# Designing a minibinder against a BFN domain-containing protein

The target is a BFN domain-containing protein from an unclassified member of Candidatus Omnitrophota; the sequence shown may be one domain of it.

Target sequence: MKLTKIYSLIFIPPLAQYVVTLEEADGSRLIPIWIGISEGASIAMVLEGEKFKRPLTHDLTVNLIKALGGSLEKIIISDLKENAYYATLILKQGERSLEIDSRPSDAIALAVRTGAPIFVEEKVLALCPVINKPISEDEVKNFEKEIENLRPEDFFKKLDESPPQEGLE

The binder is a minibinder of 78 residues arranged in three helices.

Starting design: SKKKVFNELKASNFGTEEFQRRKKDLEESRRFLEEELKKDPGSKELQKNLKEVKKKIRKAEMLIERMYKFLEDFLESQ

Backbone model:
């Protein structure tokens, strides 16, 4: 199995669905997984750093695992059959190792909350369409660096009408 | 259709929002520099800055188009 990370999470309004895209840690291959609106919103909340005063279902699930003395060791996108992805949660409880069937959306929602690694089985990778990244992380970083001194306020400095710079202090 | 879905996503700047924001900031800088250049047409510094800003606007447009092509190809693969 191959280690992956979340490349993107995109809500597609006309379809009322999310697509979570996983990326191989050592490759350019992308694995798109269509997920429901509720589960996608749950993942999005974590990725955007939002917090709620009361726990969501996925937060409750993490708390229940902990309360029973367990931890989420990893998740595995374990199969692709008839255009449906399947996932497996790997839990540790003392010396026990437990495997629990899960939807990929729920497994990923738990992984982002716990920091558990996300793996994809080789047979799933062999069945996935090959999709390449449109813009590399380095290209994004280089572009941001190239424009960092070309903002409107950077030109206002020579005129008394310039807004405050950087918001120091 | 997938093409209809793509056209609606493109019209809403879906998937390109951050690059569109950066392009908008660059266009504001371009407009500012164009107005200042009217006040001082011979300024080599203003001319250089305007040229650089225009170059980065074109680069932002190129990156946005690559994102749209990716989105279109992705929807067709589904």
């Amino acid at each position: 199995m191959k280690l992956t990370k979340i490349y993107s999470l995109i809500f597609i309004p006309p379809l009322a669905q999310y697509v979570v895209t996983l990326e191989e840690a050592d490759g350019s291959r992308l694995i798109p997984i269509w997920i429901g609106i509720s589960e996608g919103a749950s993942i999005a909340m974590v990725l955007e750093g939002e917090k709620f005063k009361r726990p969501l279902t996925h937060d409750l699930t993490v708390n229940l695992i902990k309360a029973l003395g367990g931890s989420l060791e990893k998740i595995i996108i374990s199969d692709l059959k008839e255009n449906a992805y399947y996932a497996t949660l790997i839990l540790k409880q003392g010396e026990r190792s437990l495997e629990i069937d899960s939807r990929p959306s729920d497994a990923i929602a738990l992984a982002v909350r716990t920091g558990a690694p996300i793996f994809v089985e080789e047979k799933v990778l062999a069945l996935c369409p090959v999709i390449n990244k449109p813009i590399s992380e380095d290209e994004v970083k280089n572009f941001e660096k190239e424009i960092e001194n070309l903002r409107p306020e950077d030109f206002f400095k020579k005129l008394d009408e310039s807004p405050p710079q950087e918001g120091l202090e | 259709s997938k093409k209809k879905v793509f056209n609606e996503l493109k019209a809403s700047n879906f998937g390109t929002e951050e690059f569109q924001r950066r392009k908008k900031d660059l266009e504001e800088s371009r407009r500012f520099l164009e107005e200042e250049l009217k006040k001082d047409p011979g300024s080599k510094e203003l001319q250089k800055n305007l040229k650089e800003v225009k170059k980065k606007i074109r680069k932002a447009e190129m990156l946005i188009e690559r994102m749209y092509k990716f989105l279109e190809d992705f929807l067709e693969s589904q």

The site on the target has two largely nonpolar parts. One is built around strands and includes I10, F11, I12, V19, L30, P32 and W34, with P13, P14 and L15 alongside. The other runs from a loop carrying I131, P134 and I135 into a helical stretch that presents F143, I147, L150, F155 and L159, along with the acidic E139, E144 and E146.

All structures and binding outcomes here are computed, and none has been measured in an experiment. Each mutant carries one substitution and is compared with the working design, the best sequence up to that point.

## 1. M67→E

The M67→E mutant shows essentially unchanged predicted binding. In helix 3 of the binder, M67 packs against target P134 and I135, whereas glutamate keeps only I135. Its methylene groups may supply enough nonpolar surface to stand in for methionine. The starting sequence remains the working design.

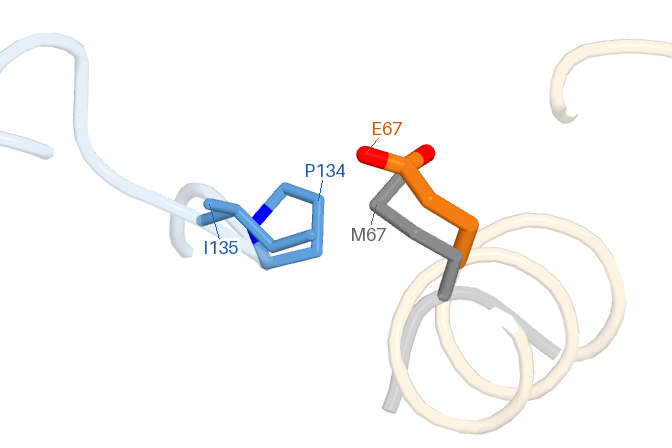
M67→E beside target P134 and I135, with the old side chain in gray, the new one in orange and target residues in blue. Each close-up shows one of several predicted models, with close polar atoms joined by dashes; the description keeps to bonds found in a majority of the models.

## 2. E36→D

With E36→D, computed binding comes out about equal to that of the working design. E36, in helix 2, rests against target L159, which the shorter aspartate only grazes. Binder F32 also loses L159, but it and binder D25 gain target P152, and binder S29 gains a hydrogen bond to the backbone of target R151. These shifts may offset one another. E36 stays.

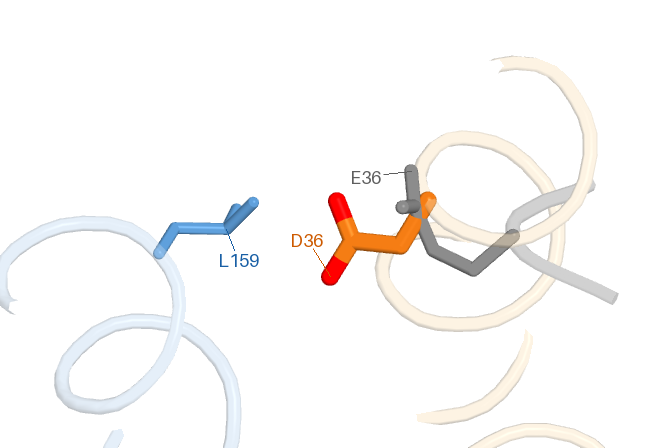
E36→D with target L159.

## 3. F74→L

The F74→L substitution gives a large gain in predicted affinity. Near the end of helix 3, F74 lies against target V19, P32, W34 and I131; leucine touches only V19 and I131. Its neighbors adjust: binder S77 now packs against target P32 and hydrogen-bonds to W34, as binder Q78 ceases to bond with W34, and binder F70 reaches target I10.

A likely reading is that the rigid ring is too bulky here, and that leucine keeps the nonpolar contact while letting the helix end settle against the strands. A side chain with fewer partners can thus serve the whole interface better. This mutant becomes the working design.

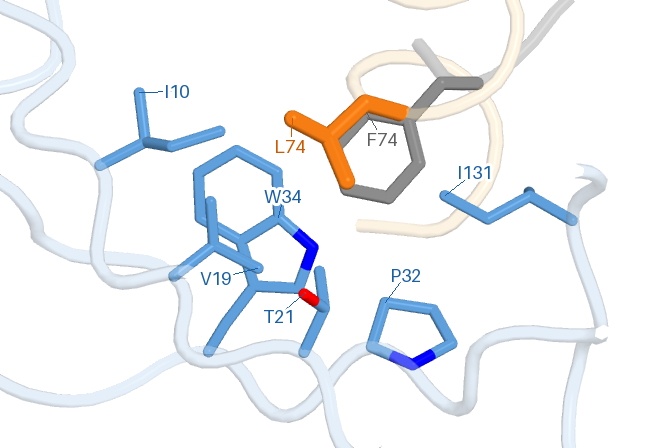
F74→L among target I10, V19, T21, P32, W34 and I131.

## 4. E45→F

With E45→F in place, the binder is predicted to match the working design. In helix 3 of that design, E45 only brushes target K158. Phenylalanine packs against both K158 and L159, but contact at this edge of the site seems to be worth little. The substitution is not kept.

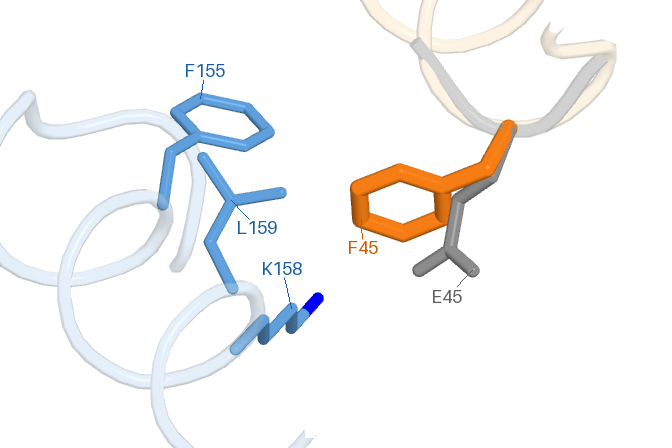
E45→F near target F155, K158 and L159.

## 5. D40→N

The D40→N mutant shows no real change in modelled binding. Position 40 lies in the loop between binder helices 2 and 3, where neither side chain makes lasting contact with the target. Removing the charge presumably has little to act on, and D40 is retained.

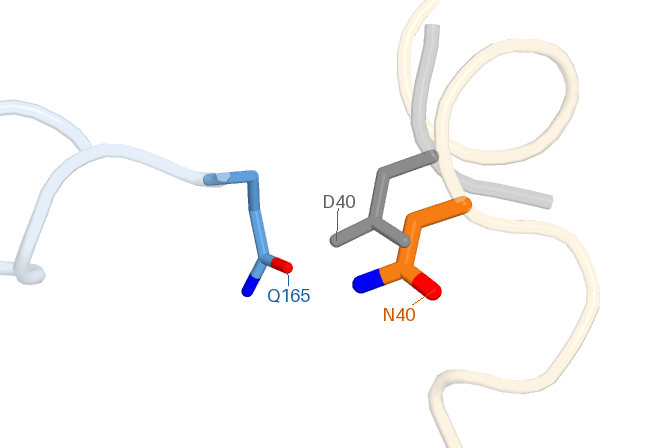
D40→N with target Q165.

## 6. E45→Q

With E45→Q, predicted binding comes out level with the working design. The neutral amide gives up glutamate's faint contact with target K158 and finds no steady partner. Acidic, neutral and aromatic side chains all fare alike here, suggesting that this helix 3 position contributes little. E45 remains.

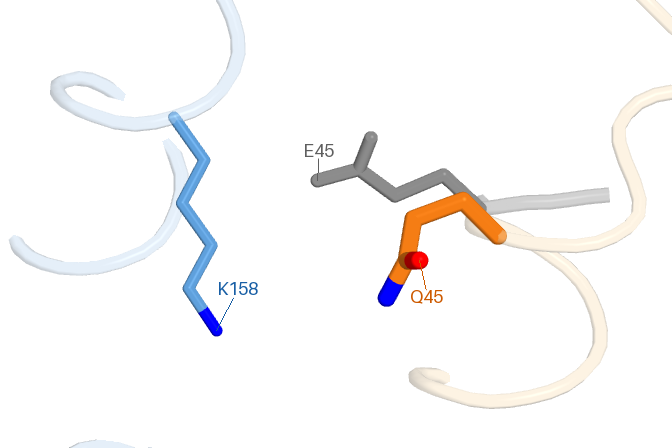
E45→Q near target K158.

## 7. R66→V

The R66→V substitution brings a loss of predicted affinity. From helix 3, R66 hydrogen-bonds to the backbone of target P134 and forms a salt bridge with target E139. Valine can do neither and simply packs against P134. Elsewhere, binder R22, E36 and M67 stop packing against target E144, L159 and I135, respectively, and R22 comes close to the like-charged target R151.

The loss probably reflects the missing polar anchor, since arginine has both the reach and the donor groups to engage a carbonyl and a carboxylate together. The working design keeps R66.

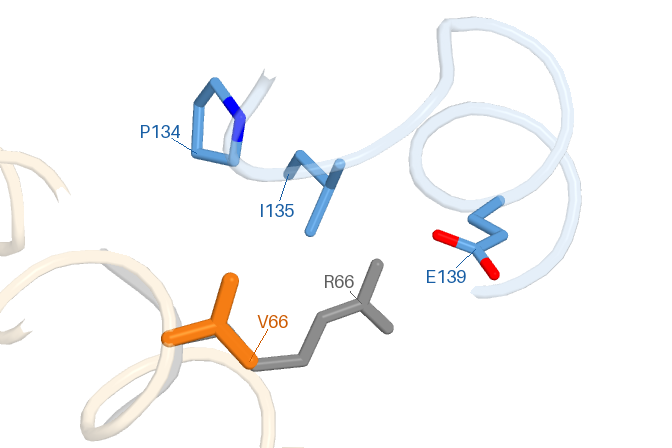
R66→V beside target P134, I135 and E139.

## 8. D73→E

With D73→E in place, the binder is expected to perform about as well as the working design. Both acids pack against target I131 from helix 3. The extra methylene group preserves the charge and reaches no new partner, so D73 stays.

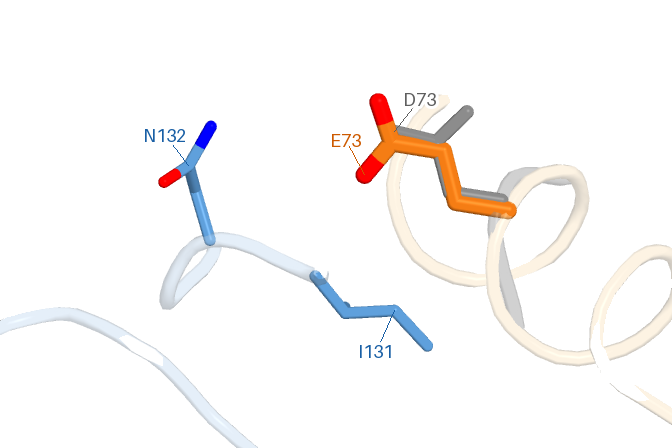
D73→E beside target I131 and N132.

## 9. E8→Y

The E8→Y mutant shows about the same predicted binding. In helix 1, glutamate and tyrosine each rest against target P14. Aromatic rings often stack well on proline, but the pairing offers no evident advantage here and is not carried forward.

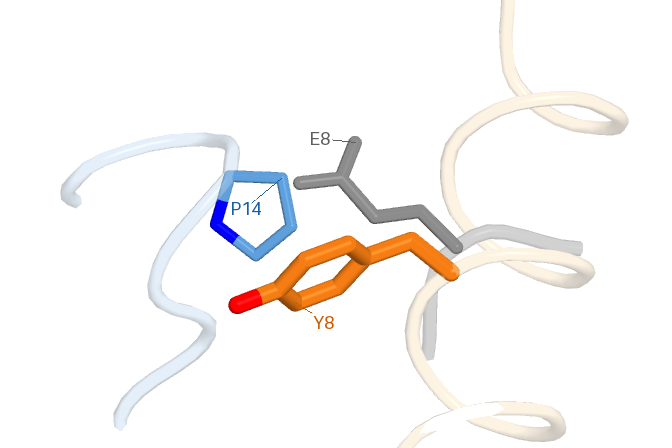
E8→Y with target P14.

## 10. L26→I

With L26→I, modelled binding comes out close to that of the working design. L26, in helix 2, packs against target I147 and L150. Isoleucine, which branches nearer the backbone, keeps only I147, and binder R22 stops packing against target E144. The patch apparently tolerates either aliphatic shape. L26 is retained.

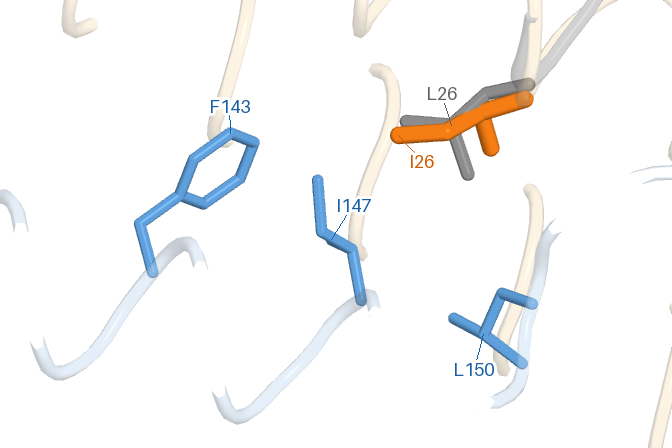
L26→I near target F143, I147 and L150.

## 11. Q78→R

The Q78→R substitution leaves predicted affinity roughly where it was. In the working design, the C-terminal Q78 hydrogen-bonds to target Q17 and packs against target W34. Arginine does both and also reaches target L15. The added contact may count for little at a flexible chain end, and Q78 stays.

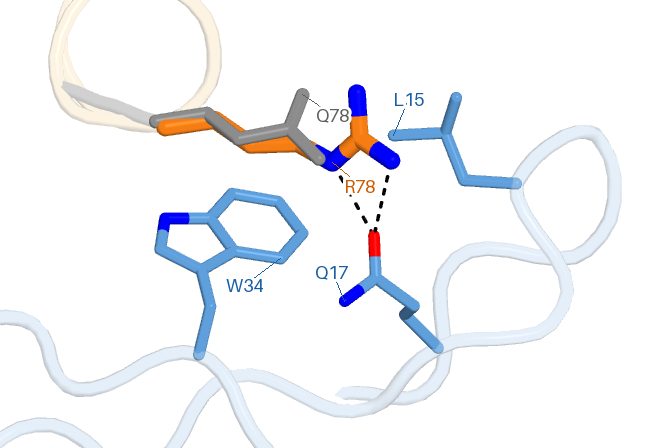
Q78→R among target L15, Q17 and W34.

## 12. Q78→N

With Q78→N in place, the binder appears in the prediction to equal the working design. The shorter amide still bonds to target Q17 and packs against W34, while the distant binder E36 loses target L159. All three residues tried at the terminus preserve the Q17 and W34 contacts, which may explain their similar outcomes. Q78 is again kept.

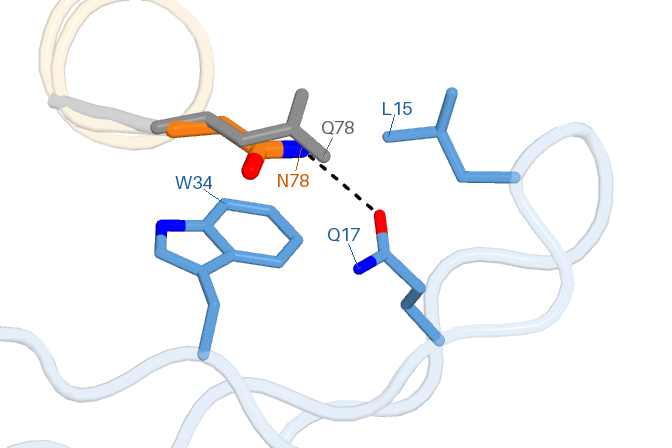
Q78→N among target L15, Q17 and W34.

## 13. V5→M

The V5→M mutant shows practically unchanged computed binding. From helix 1, both side chains pack against target P14 and L15, although binder E8 loses P14 in the mutant. Valine seems large enough to cover this nonpolar spot, and it remains in the working design.

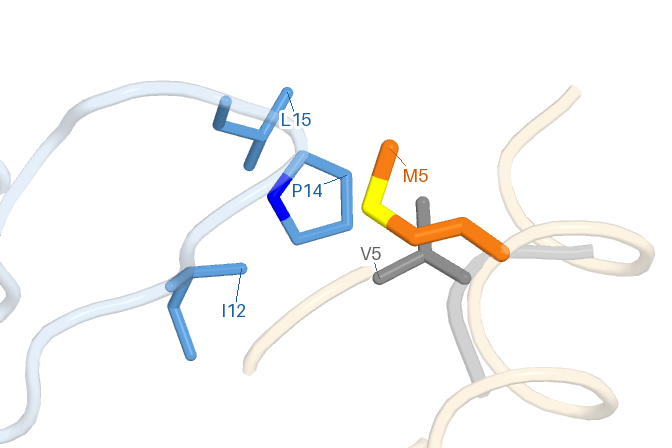
V5→M near target I12, P14 and L15.

## 14. S29→T

With S29→T, predicted binding comes out on a par with the working design. S29, in helix 2, hydrogen-bonds to the backbone of target L150 and packs against F155. Threonine keeps both interactions and adds packing against L150 and P152. Binder F32 gains target P152, but binder E28, E52 and V53 lose target P152, L150 and F155, respectively. The extra methyl group seems only to redistribute the packing, and S29 stays.

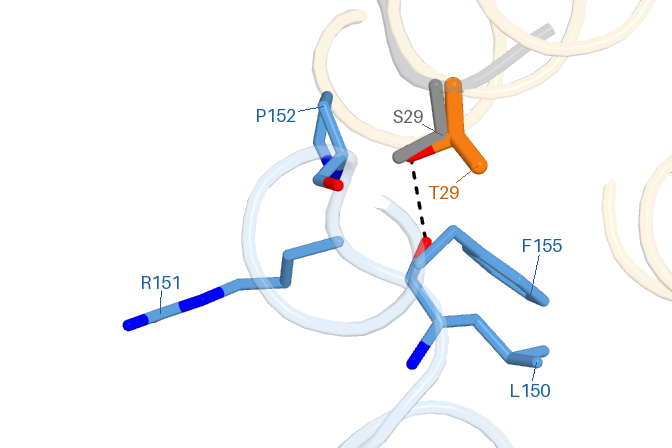
S29→T beside target L150, R151, P152 and F155.

## 15. D25→N

The D25→N substitution yields about the same predicted affinity. Aspartate and asparagine both merely skim target P152 from helix 2, so the charge appears to have no part in the interface. D25 is retained.

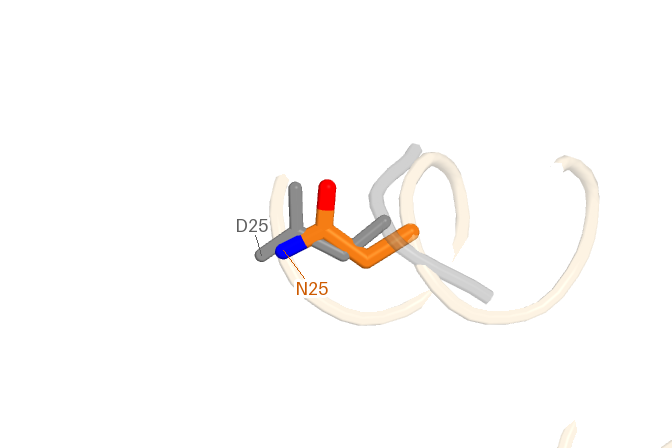
D25→N, with no target residue close enough to be drawn.

## 16. L75→I

With L75→I in place, the binder is predicted to keep pace with the working design. L75, near the end of helix 3, lies at the fringe of target I12, L15 and W34. Isoleucine packs more definitely against I12 and W34, and binder Q78 picks up target L15. The contacts do not explain why this closer fit brings no benefit. L75 stays.

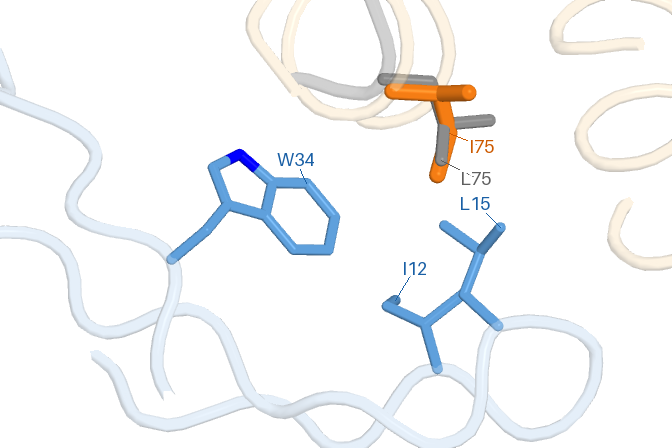
L75→I near target I12, L15 and W34.

## 17. F14→Q

The F14→Q mutant shows better predicted binding. In the loop after helix 1, binder F14 packs against target I10, I12 and P13. Glutamine keeps P13 and forms a hydrogen bond to the backbone of target F11. Meanwhile, binder L9 loses target P14 and binder F70 loses target I10.

Although the surrounding side chains are nonpolar, the target strand also offers a polar backbone group, which an amide can satisfy and a phenyl ring cannot. That bond plausibly outweighs the lost packing. This mutant becomes the working design.

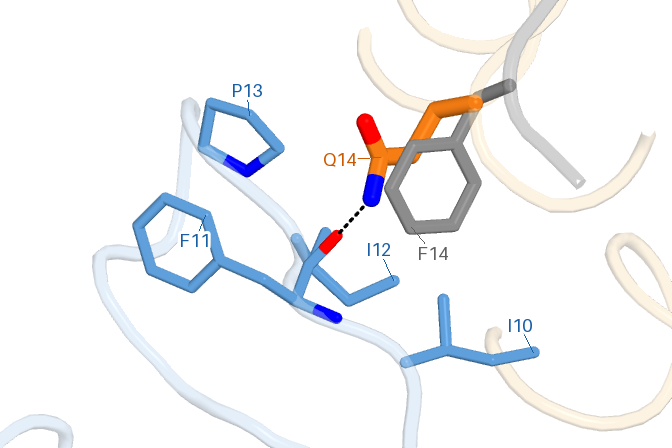
F14→Q beside target I10, F11, I12 and P13.

## 18. E28→N

With E28→N, computed binding comes out about equal to that of the working design, which now includes Q14. In helix 2, E28 makes only marginal contact with target P152, whereas asparagine packs against it. This small addition at the rim seems to matter little, and E28 is kept.

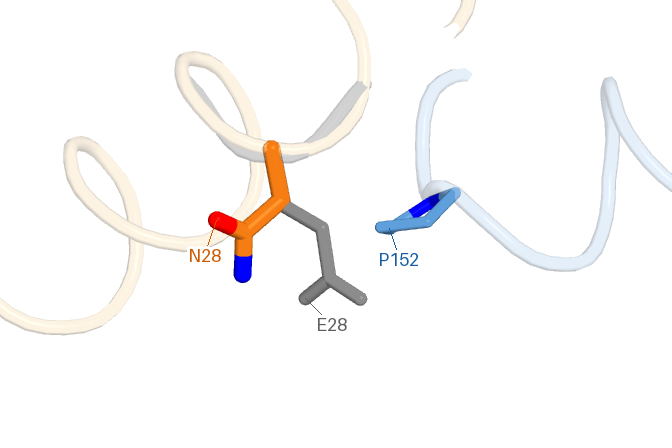
E28→N with target P152.

## The final design

The best design carries F74→L and F14→Q. It is predicted to bind far better than the starting design, and its interface is modelled with confidence.

Final sequence: SKKKVFNELKASNQGTEEFQRRKKDLEESRRFLEEELKKDPGSKELQKNLKEVKKKIRKAEMLIERMYKFLEDLLESQ

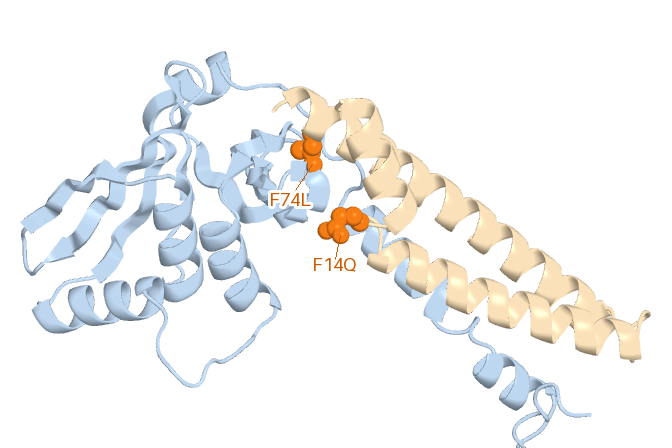
The final complex, with the target in pale blue, the binder in pale orange and the side chains that differ from the start as orange spheres.

## What the target wants from a binder

The predictions favor a broad nonpolar face with a few well-placed polar groups. Binder F19, L26, F32, L33, V53, A60 and L63 cover the target surface from I135 through F143, I147 and L150 to F155, while binder F70 lies against target Y7, L30, I131 and P134. Binder R22 forms a salt bridge with target E144, and binder K56 and K59 with target E146. Of these positions only 26 is varied, accepting leucine or isoleucine, so the roles of the others rest on the modelled structure alone.

The clearest predicted preferences lie at three binder positions. Position 74 favors a medium aliphatic side chain against target V19 and I131, apparently leaving room for binder S77 to bond with target W34. Position 14 favors a polar side chain that can reach the backbone of target F11. Position 66 favors a long, basic side chain that engages both target E139 and the P134 backbone. At position 29, either serine or threonine provides the bond to the backbone of target L150.

The predictions argue against phenylalanine at 14 or 74, and against trading the arginine at 66 for a short nonpolar residue such as valine. They give little reason to enlarge side chains at 5, 8, 45 or 78, or to remove the charges at 25, 28 or 40. Against this target, the fit and chemistry of a side chain appear to matter more than how much of the surface it touches.